# A nanobody against Schistosoma charged multivesicular body protein 1a

The nanobody covers a mostly helical surface of Schistosoma charged multivesicular body protein 1a, where hydrophobic side chains lie among polar and charged ones, next to a loop at the end of the chain.

Target sequence, possibly one domain of the protein: MFGNRTDKLQDSLIQLRISAKQVMRFSEKAARESEVQKQKLKKALTSGNIECGRIYAENAIRKQKESTNYLRMASRFDAVQSRVQTALTMNQVYFYRHCNFRW

Starting nanobody: QVQLVESGGGLVQAGGSLRLSCGASGTTFTFDIMGWYRQASGKQRELVASILNTGLTIYADSVKGRFTISRDNAKNTVYLQMNSLKPEDTAVYYCKAMLILGDLLFVYWGQGTQVTVSS

Computed backbone of the complex, before any changes:
Amino acid sequence: MFGNRTDKLQDSLIQLRISAKQVMRFSEKAARESEVQKQKLKKALTSGNIECGRIYAENAIRKQKESTNYLRMASRFDAVQSRVQTALTMNQVYFYRHCNFRW
Amino acid sequence: QVQLVESGGGLVQAGGSLRLSCGASGTTFTFDIMGWYRQASGKQRELVASILNTGLTIYADSVKGRFTISRDNAKNTVYLQMNSLKPEDTAVYYCKAMLILGDLLFVYWGQGTQVTVSS
Repeated sequence: MFGNRTDKLQDSLIQLRISAKQVMRFSEKAARESEVQKQKLKKALTSGNIECGRIYAENAIRKQKESTNYLRMASRFDAVQSRVQTALTMNQVYFYRHCNFRW
Repeated sequence: QVQLVESGGGLVQAGGSLRLSCGASGTTFTFDIMGWYRQASGKQRELVASILNTGLTIYADSVKGRFTISRDNAKNTVYLQMNSLKPEDTAVYYCKAMLILGDLLFVYWGQGTQVTVSS
């Protein structure tokens, strides 16, 4: 029974780590898509195409905001991972109770 | 009191399909992560699929292309559509939900539902 609680905490830690990696990958993808829109904006302004430029600027801003939101989510996952990892490392009974309220 | 209740398990022929549901009660929070684990007799529990509140999904390699996870935040429910079932998919399937408040983690498990895939 002692190992079952530790295993469930480790399962949750692994799931958080995998989820954080996926979120970071999507943040990086959104940042790259924002940069593509910025390059289209530069070309549109150089050719005097102001209406297309406005669209590209709006797209770039939206994609950058999406990237930042993914980064913020990853930060939330990292904060909780650190707390769970500390509990696993120190083997503290109090931390077990806070991480596993109901079975 | 938060409770997760699975349904939709049963016996099915190989190649068939099942849809698992897991409803959450006793909370108004939207879970950050919901998912499905499975445990075959004599084996360790393994992650099958998970879904973030943003809709991002993760699948075990053994189920990619055959299983689809989805969620309905209004009903606080997660689903697992299992297609092209194989005897190797036979296991008890558990619903799991995770809630993050600051740096605190709350983890909830369902009681499990049996899925049996016959040859």

All structures and outcomes here are computed, and none has been confirmed by experiment. Numbering runs sequentially along each chain and follows no antibody scheme. Each trial makes replacements in the binder and is compared with the best design so far, on which it is built. Only improvements are carried forward.

## The CDRs along the helices

What is your verdict on D32Q+I58H: a help, a hindrance or neither?

Neither, as predicted binding stays about the same. Binder residue 32 trades a salt bridge with target R76 for a glancing contact, while residue 58 keeps target I18 but leaves S19 and Q22. Binder I33 gains contact with target Q15, which may offset these losses.

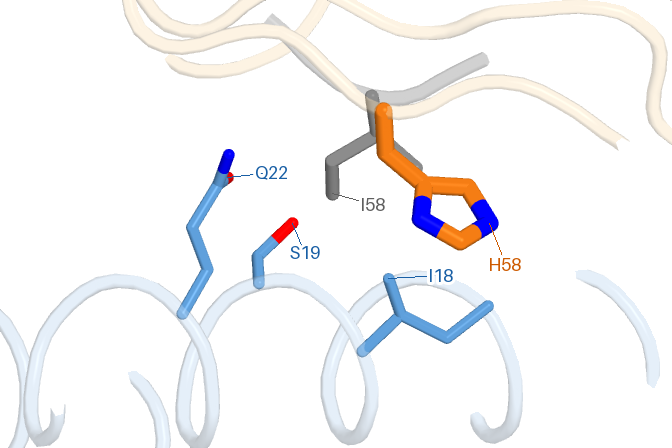
I58H beside target I18, S19 and Q22, with the old side chain gray, the new one orange and target residues blue. Here and below, any dashes link polar atoms that lie close in one sampled model; some don't hold up in repeat predictions, and the text doesn't count them.

Is K96H+L104I better, worse or a tie?

Better in the prediction, and both replacements are kept. In CDR3, H96 retains lysine's hydrogen bonds to target S12 and Q15 and adds packing against S12, while I104 gives up leucine's contact with target R83. Binder D32, R45 and L56 gain packing on target F77, K8 and Q22, respectively. The compact ring may suit this polar patch, but the trial cannot divide the credit.

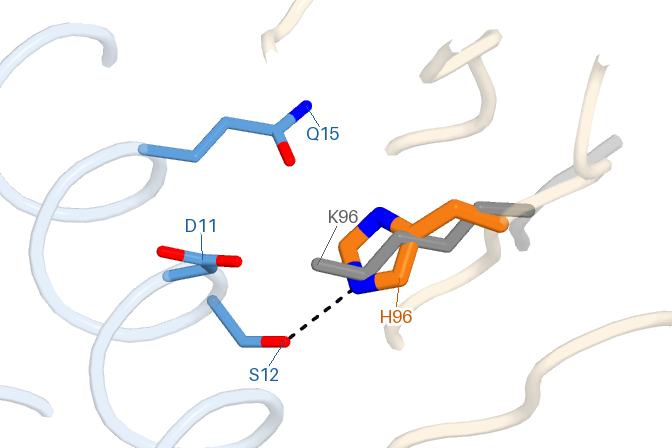
K96H with target D11, S12 and Q15.

Does M98L compromise binding?

Yes, predicted binding is weaker. The CDR3 methionine spans target S12, Q15 and L16, whereas leucine reaches only L16, and binder L105 loses target V80. A longer, more flexible side chain seems to follow this helix better.

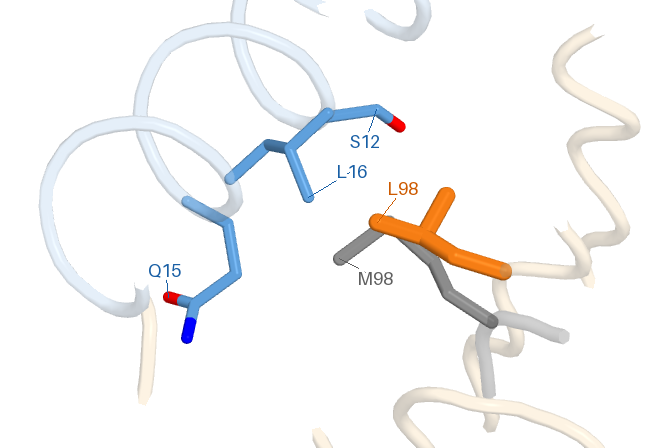
M98L with target S12, Q15 and L16.

Does N53K help, hinder or do neither?

Neither, by the computed result. The CDR2 asparagine only brushes target M73, and lysine finds no lasting partner, so there appears to be little to lose.

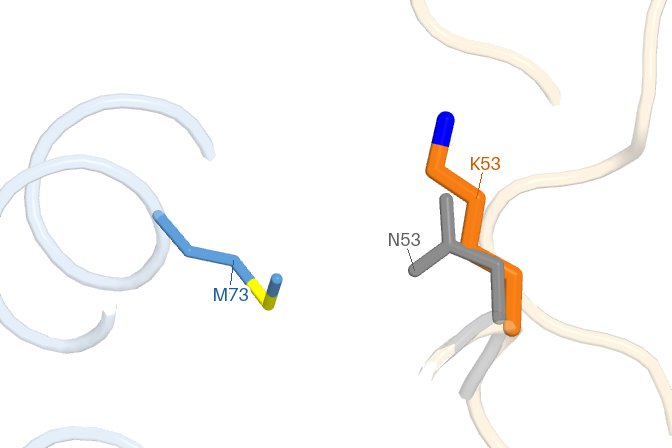
N53K with target M73.

Would you tag L56I as better, worse or a tie?

Better, as modelled, and it joins the best design so far. In CDR2, leucine lies against target Q22 and F26; isoleucine keeps both and adds V23 and Y70. Branching nearer the backbone probably fits this largely hydrophobic patch more closely.

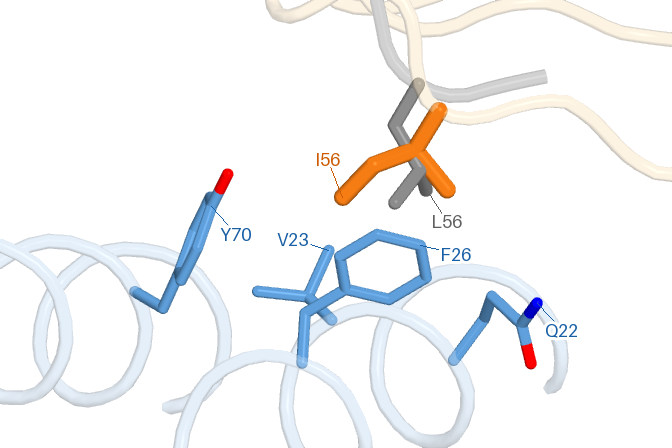
L56I with target Q22, V23, F26 and Y70.

## CDR3 and the edges of the site

Does binding suffer with I100F?

Yes, it is predicted to weaken. Phenylalanine keeps the packing on target R76, F77 and V80 and reaches L16, but the backbone hydrogen bond to R76 passes from binder residue 100 to G102. Binder D32 loses its salt bridge to target R76 and its contact with F77, and binder I56 leaves target Q22. The bulky ring may unsettle its neighbors.

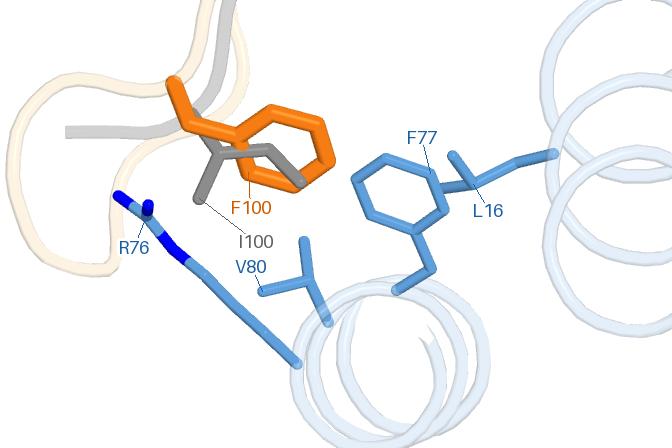
I100F with target L16, R76, F77 and V80.

Is M98I a help, a hindrance or neither?

A large predicted hindrance. The variant has no reliable bound arrangement, so its contacts cannot be read. As with leucine, a shorter, branched side chain may fail to match methionine's reach across target S12, Q15 and L16.

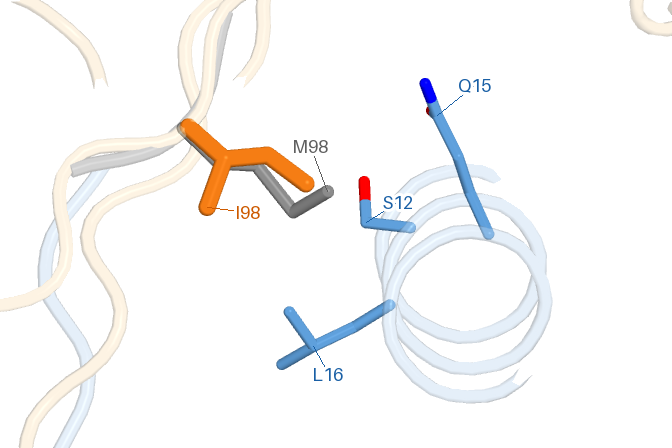
M98I laid onto the earlier design's pose, with target S12, Q15 and L16.

Which describes I104R+Y108R: better, worse or a tie?

A predicted tie. Binder residue 104 moves from grazing target N100, F101 and R102 to grazing V80 and R83, and residue 108 stops packing on target W103. Binder I100 gains target L16 while binder L105 loses target V80. Both replaced CDR3 positions seem tolerant of charge.

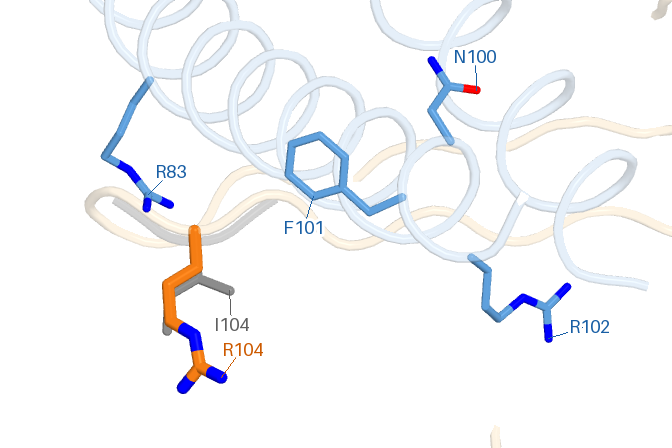
I104R with target R83, N100, F101 and R102.

Does T54V weaken binding?

No, modelled binding is intact. The CDR2 threonine touches target Y70 and M73, and the similarly sized valine keeps only M73. Neither the hydroxyl nor this Y70 contact appears essential.

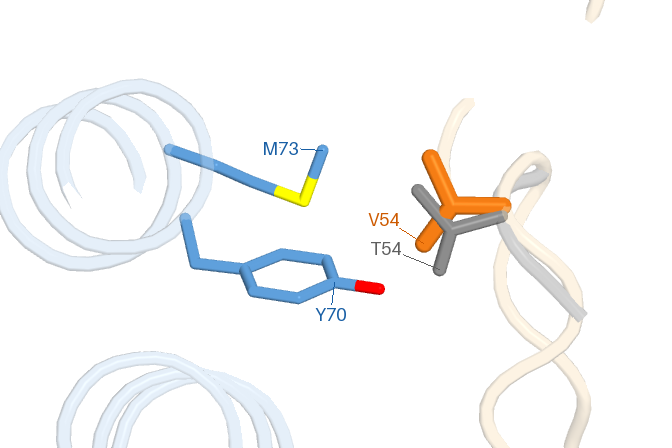
T54V with target Y70 and M73.

What about Y108R alone: a help, a hindrance or neither?

Neither, in the prediction. Arginine gives up tyrosine's packing on target W103, and binder I56 loses target Q22. The aromatic contact apparently adds little.

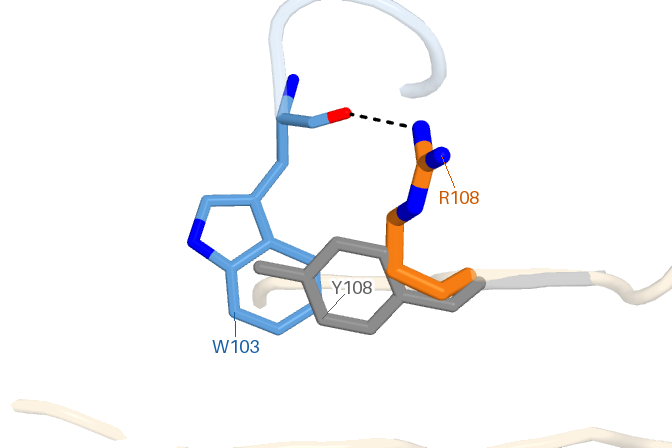
Y108R with target W103.

## Around target F77 and V80

Does D32R+I100S come out better, worse or tied?

Far worse, with no dependable complex predicted. Binder D32 had paired with target R76, and binder I100 had rested against target R76, F77 and V80. Arginine could bring repulsion, and serine removes hydrophobic bulk, so either or both may be responsible.

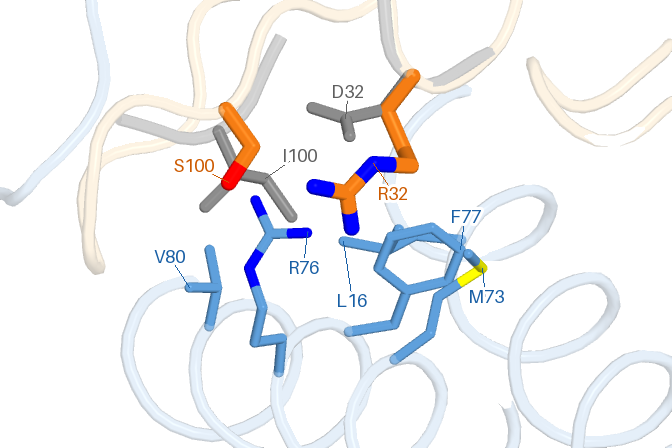
I100S and D32R laid onto the earlier design's pose, with target L16, M73, R76, F77 and V80.

Is binding compromised by L105I+F106Y?

Yes, it is expected to weaken. In CDR3, L105 nestles against target L16, V80 and F101 and forms backbone hydrogen bonds with N100 and R102. Isoleucine keeps only V80 and N100, adding target C99, while binder residue 106 shifts from R102 to N100. Binder L52 also loses target F77, though binder I100 gains L16. Poorer pairing with the target loop is a plausible cause, attributable to neither replacement alone.

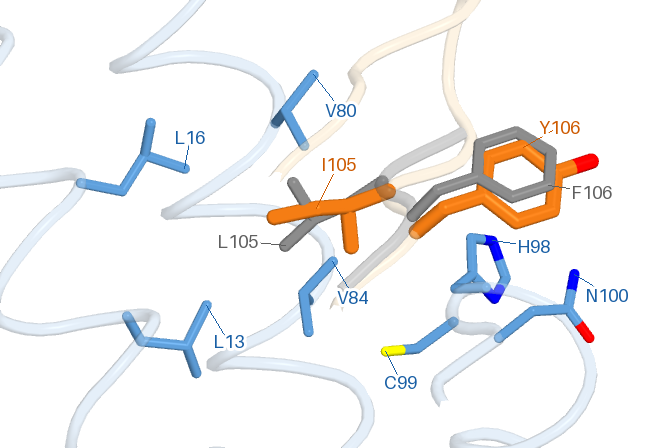
L105I and F106Y with target L13, L16, V80, V84, H98, C99 and N100.

How do you judge L52F+I58E: a help, a hindrance or neither?

A computed hindrance. In CDR2, F52 adds target S19, V23 and M73 to leucine's F77 contact, while E58 loses target I18 and S19 and keeps Q22. Binder S50 loses its hydrogen bond to target Q15, and binder I56 leaves target Q22 and V23. Crowding by the ring, or a charge in place of hydrophobic packing, may outweigh the new contacts.

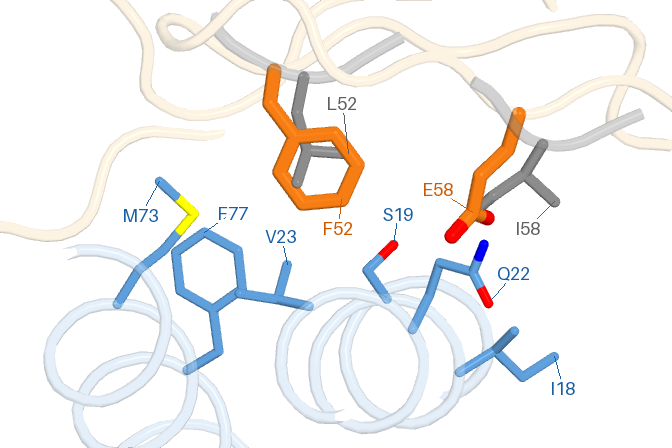
L52F and I58E with target I18, S19, Q22, V23, M73 and F77.

## Around target S12 and Q15

Is T28I+H96K better, worse or a tie?

Far worse, as predicted. Binder residue 28, in CDR1, has no stable target contact in either form, and K96 still hydrogen-bonds to target S12 and Q15. However, histidine's packing on S12 disappears and the binder shifts. Framework Y37 and R45 lose their hydrogen bond and salt bridge to target D11, and binder D32 leaves target F77. Together with K96H+L104I, this suggests a preference for histidine, although neither trial isolates it.

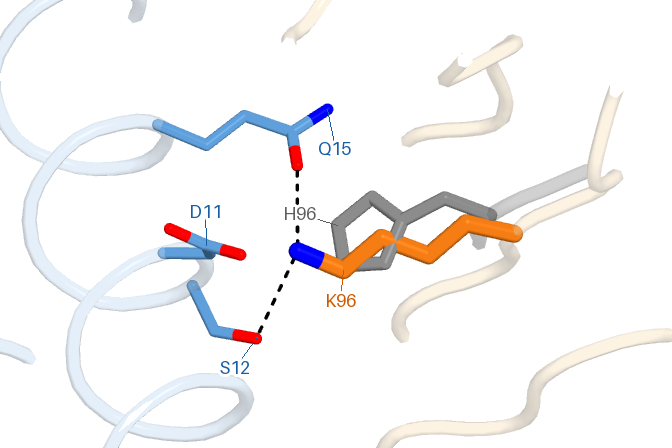
H96K with target D11, S12 and Q15.

Does S50L compromise binding?

Yes, severely in the prediction, which cannot place the binder with confidence. The CDR2 serine had hydrogen-bonded to target Q15. Leucine's side chain cannot do so and may be too large for the space.

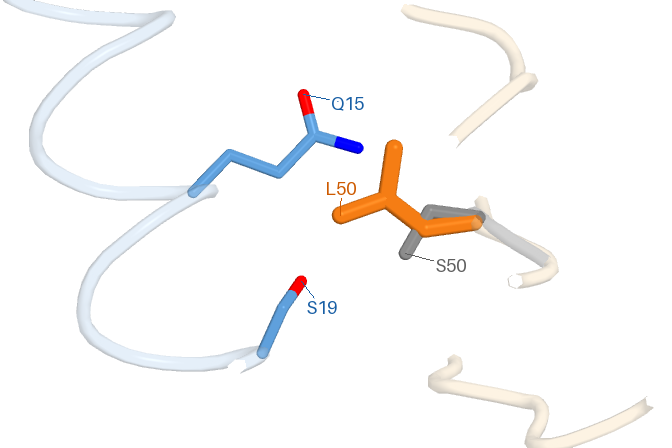
S50L laid onto the earlier design's pose, with target Q15 and S19.

Does M98K+G102A help, hinder or do neither?

It is predicted to hinder greatly, leaving no trustworthy pose. Lysine would put a charge where methionine meets target S12, Q15 and L16. Binder G102 only skims target V80, but alanine could restrict how CDR3 bends, so the cause remains open.

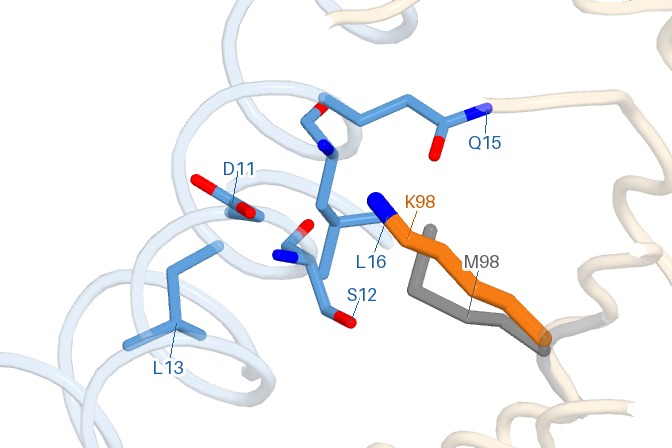
M98K laid onto the earlier design's pose, with target D11, S12, L13, Q15 and L16.

## From target F77 to the loop

Would you call L52Q+L105D better, worse or a tie?

Far worse, as modelled, and no convincing complex emerges. Binder L52 had covered target F77, and binder L105 had covered target L16, V80 and F101. Polar side chains are costly to bury against such surfaces, which may explain the pair's result.

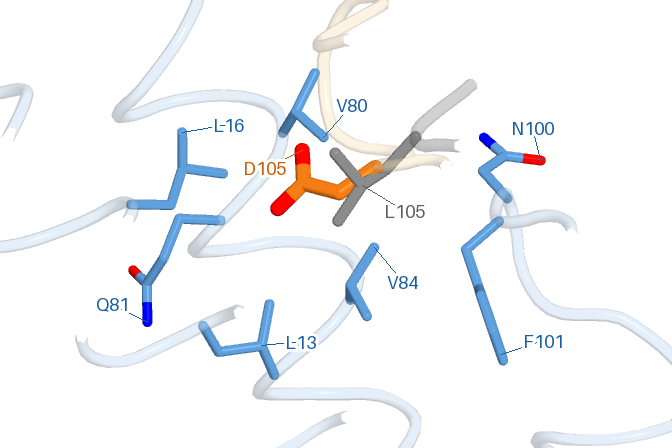
L105D laid onto the earlier design's pose, with target L13, L16, V80, Q81, V84, N100 and F101.

Does D103E impair binding?

No, predicted binding is about the same. The longer CDR3 acid keeps the salt bridge to target R83 but not the packing, and adds a backbone hydrogen bond to target N100. Binder I100 loses its bond to target R76, so gains and losses may cancel.

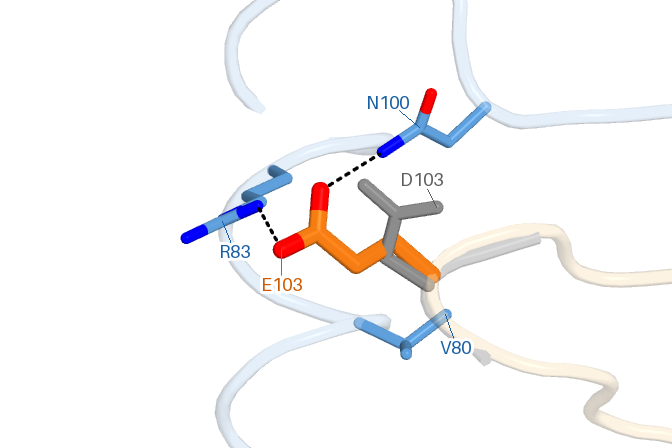
D103E with target V80, R83 and N100.

## The whole interface

The best design overall carries L56I+K96H+L104I. It is predicted to bind far better than the starting nanobody, with moderate confidence in the modelled interface.

Final sequence: QVQLVESGGGLVQAGGSLRLSCGASGTTFTFDIMGWYRQASGKQRELVASILNTGITIYADSVKGRFTISRDNAKNTVYLQMNSLKPEDTAVYYCHAMLILGDILFVYWGQGTQVTVSS

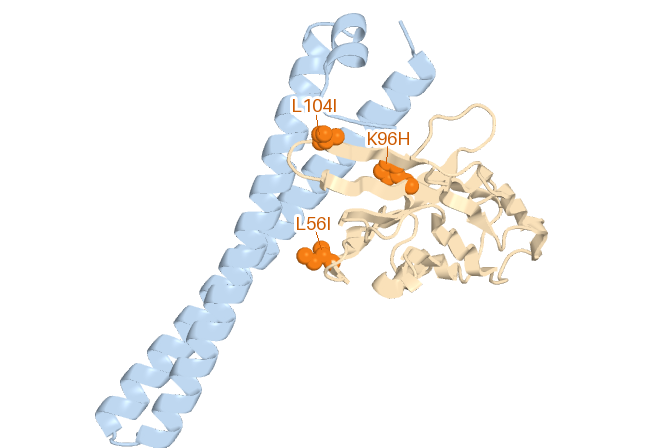
The final complex, with the target pale blue, the binder pale orange and side chains that differ from the start as orange spheres.

The predictions favor closely fitted hydrophobic side chains on the binder: methionine at 98 across target S12, Q15 and L16, isoleucine at 56 against target V23, F26 and Y70, and isoleucine at 100 over target F77 and V80. Paired replacements also suggest keeping leucine at 52 and 105.

Facing target Q15, they favor a small hydrogen-bonding serine at 50 and probably histidine at 96. Either acid serves at 103, opposite target R83, and binder positions 53, 54, 104 and 108 tolerate the alternatives tried.

They argue against branching at 98, an aromatic ring at 100 and hydrophobic bulk at 50. Less certainly, they disfavor polar or charged side chains at the central hydrophobic contacts and a positive charge facing target R76.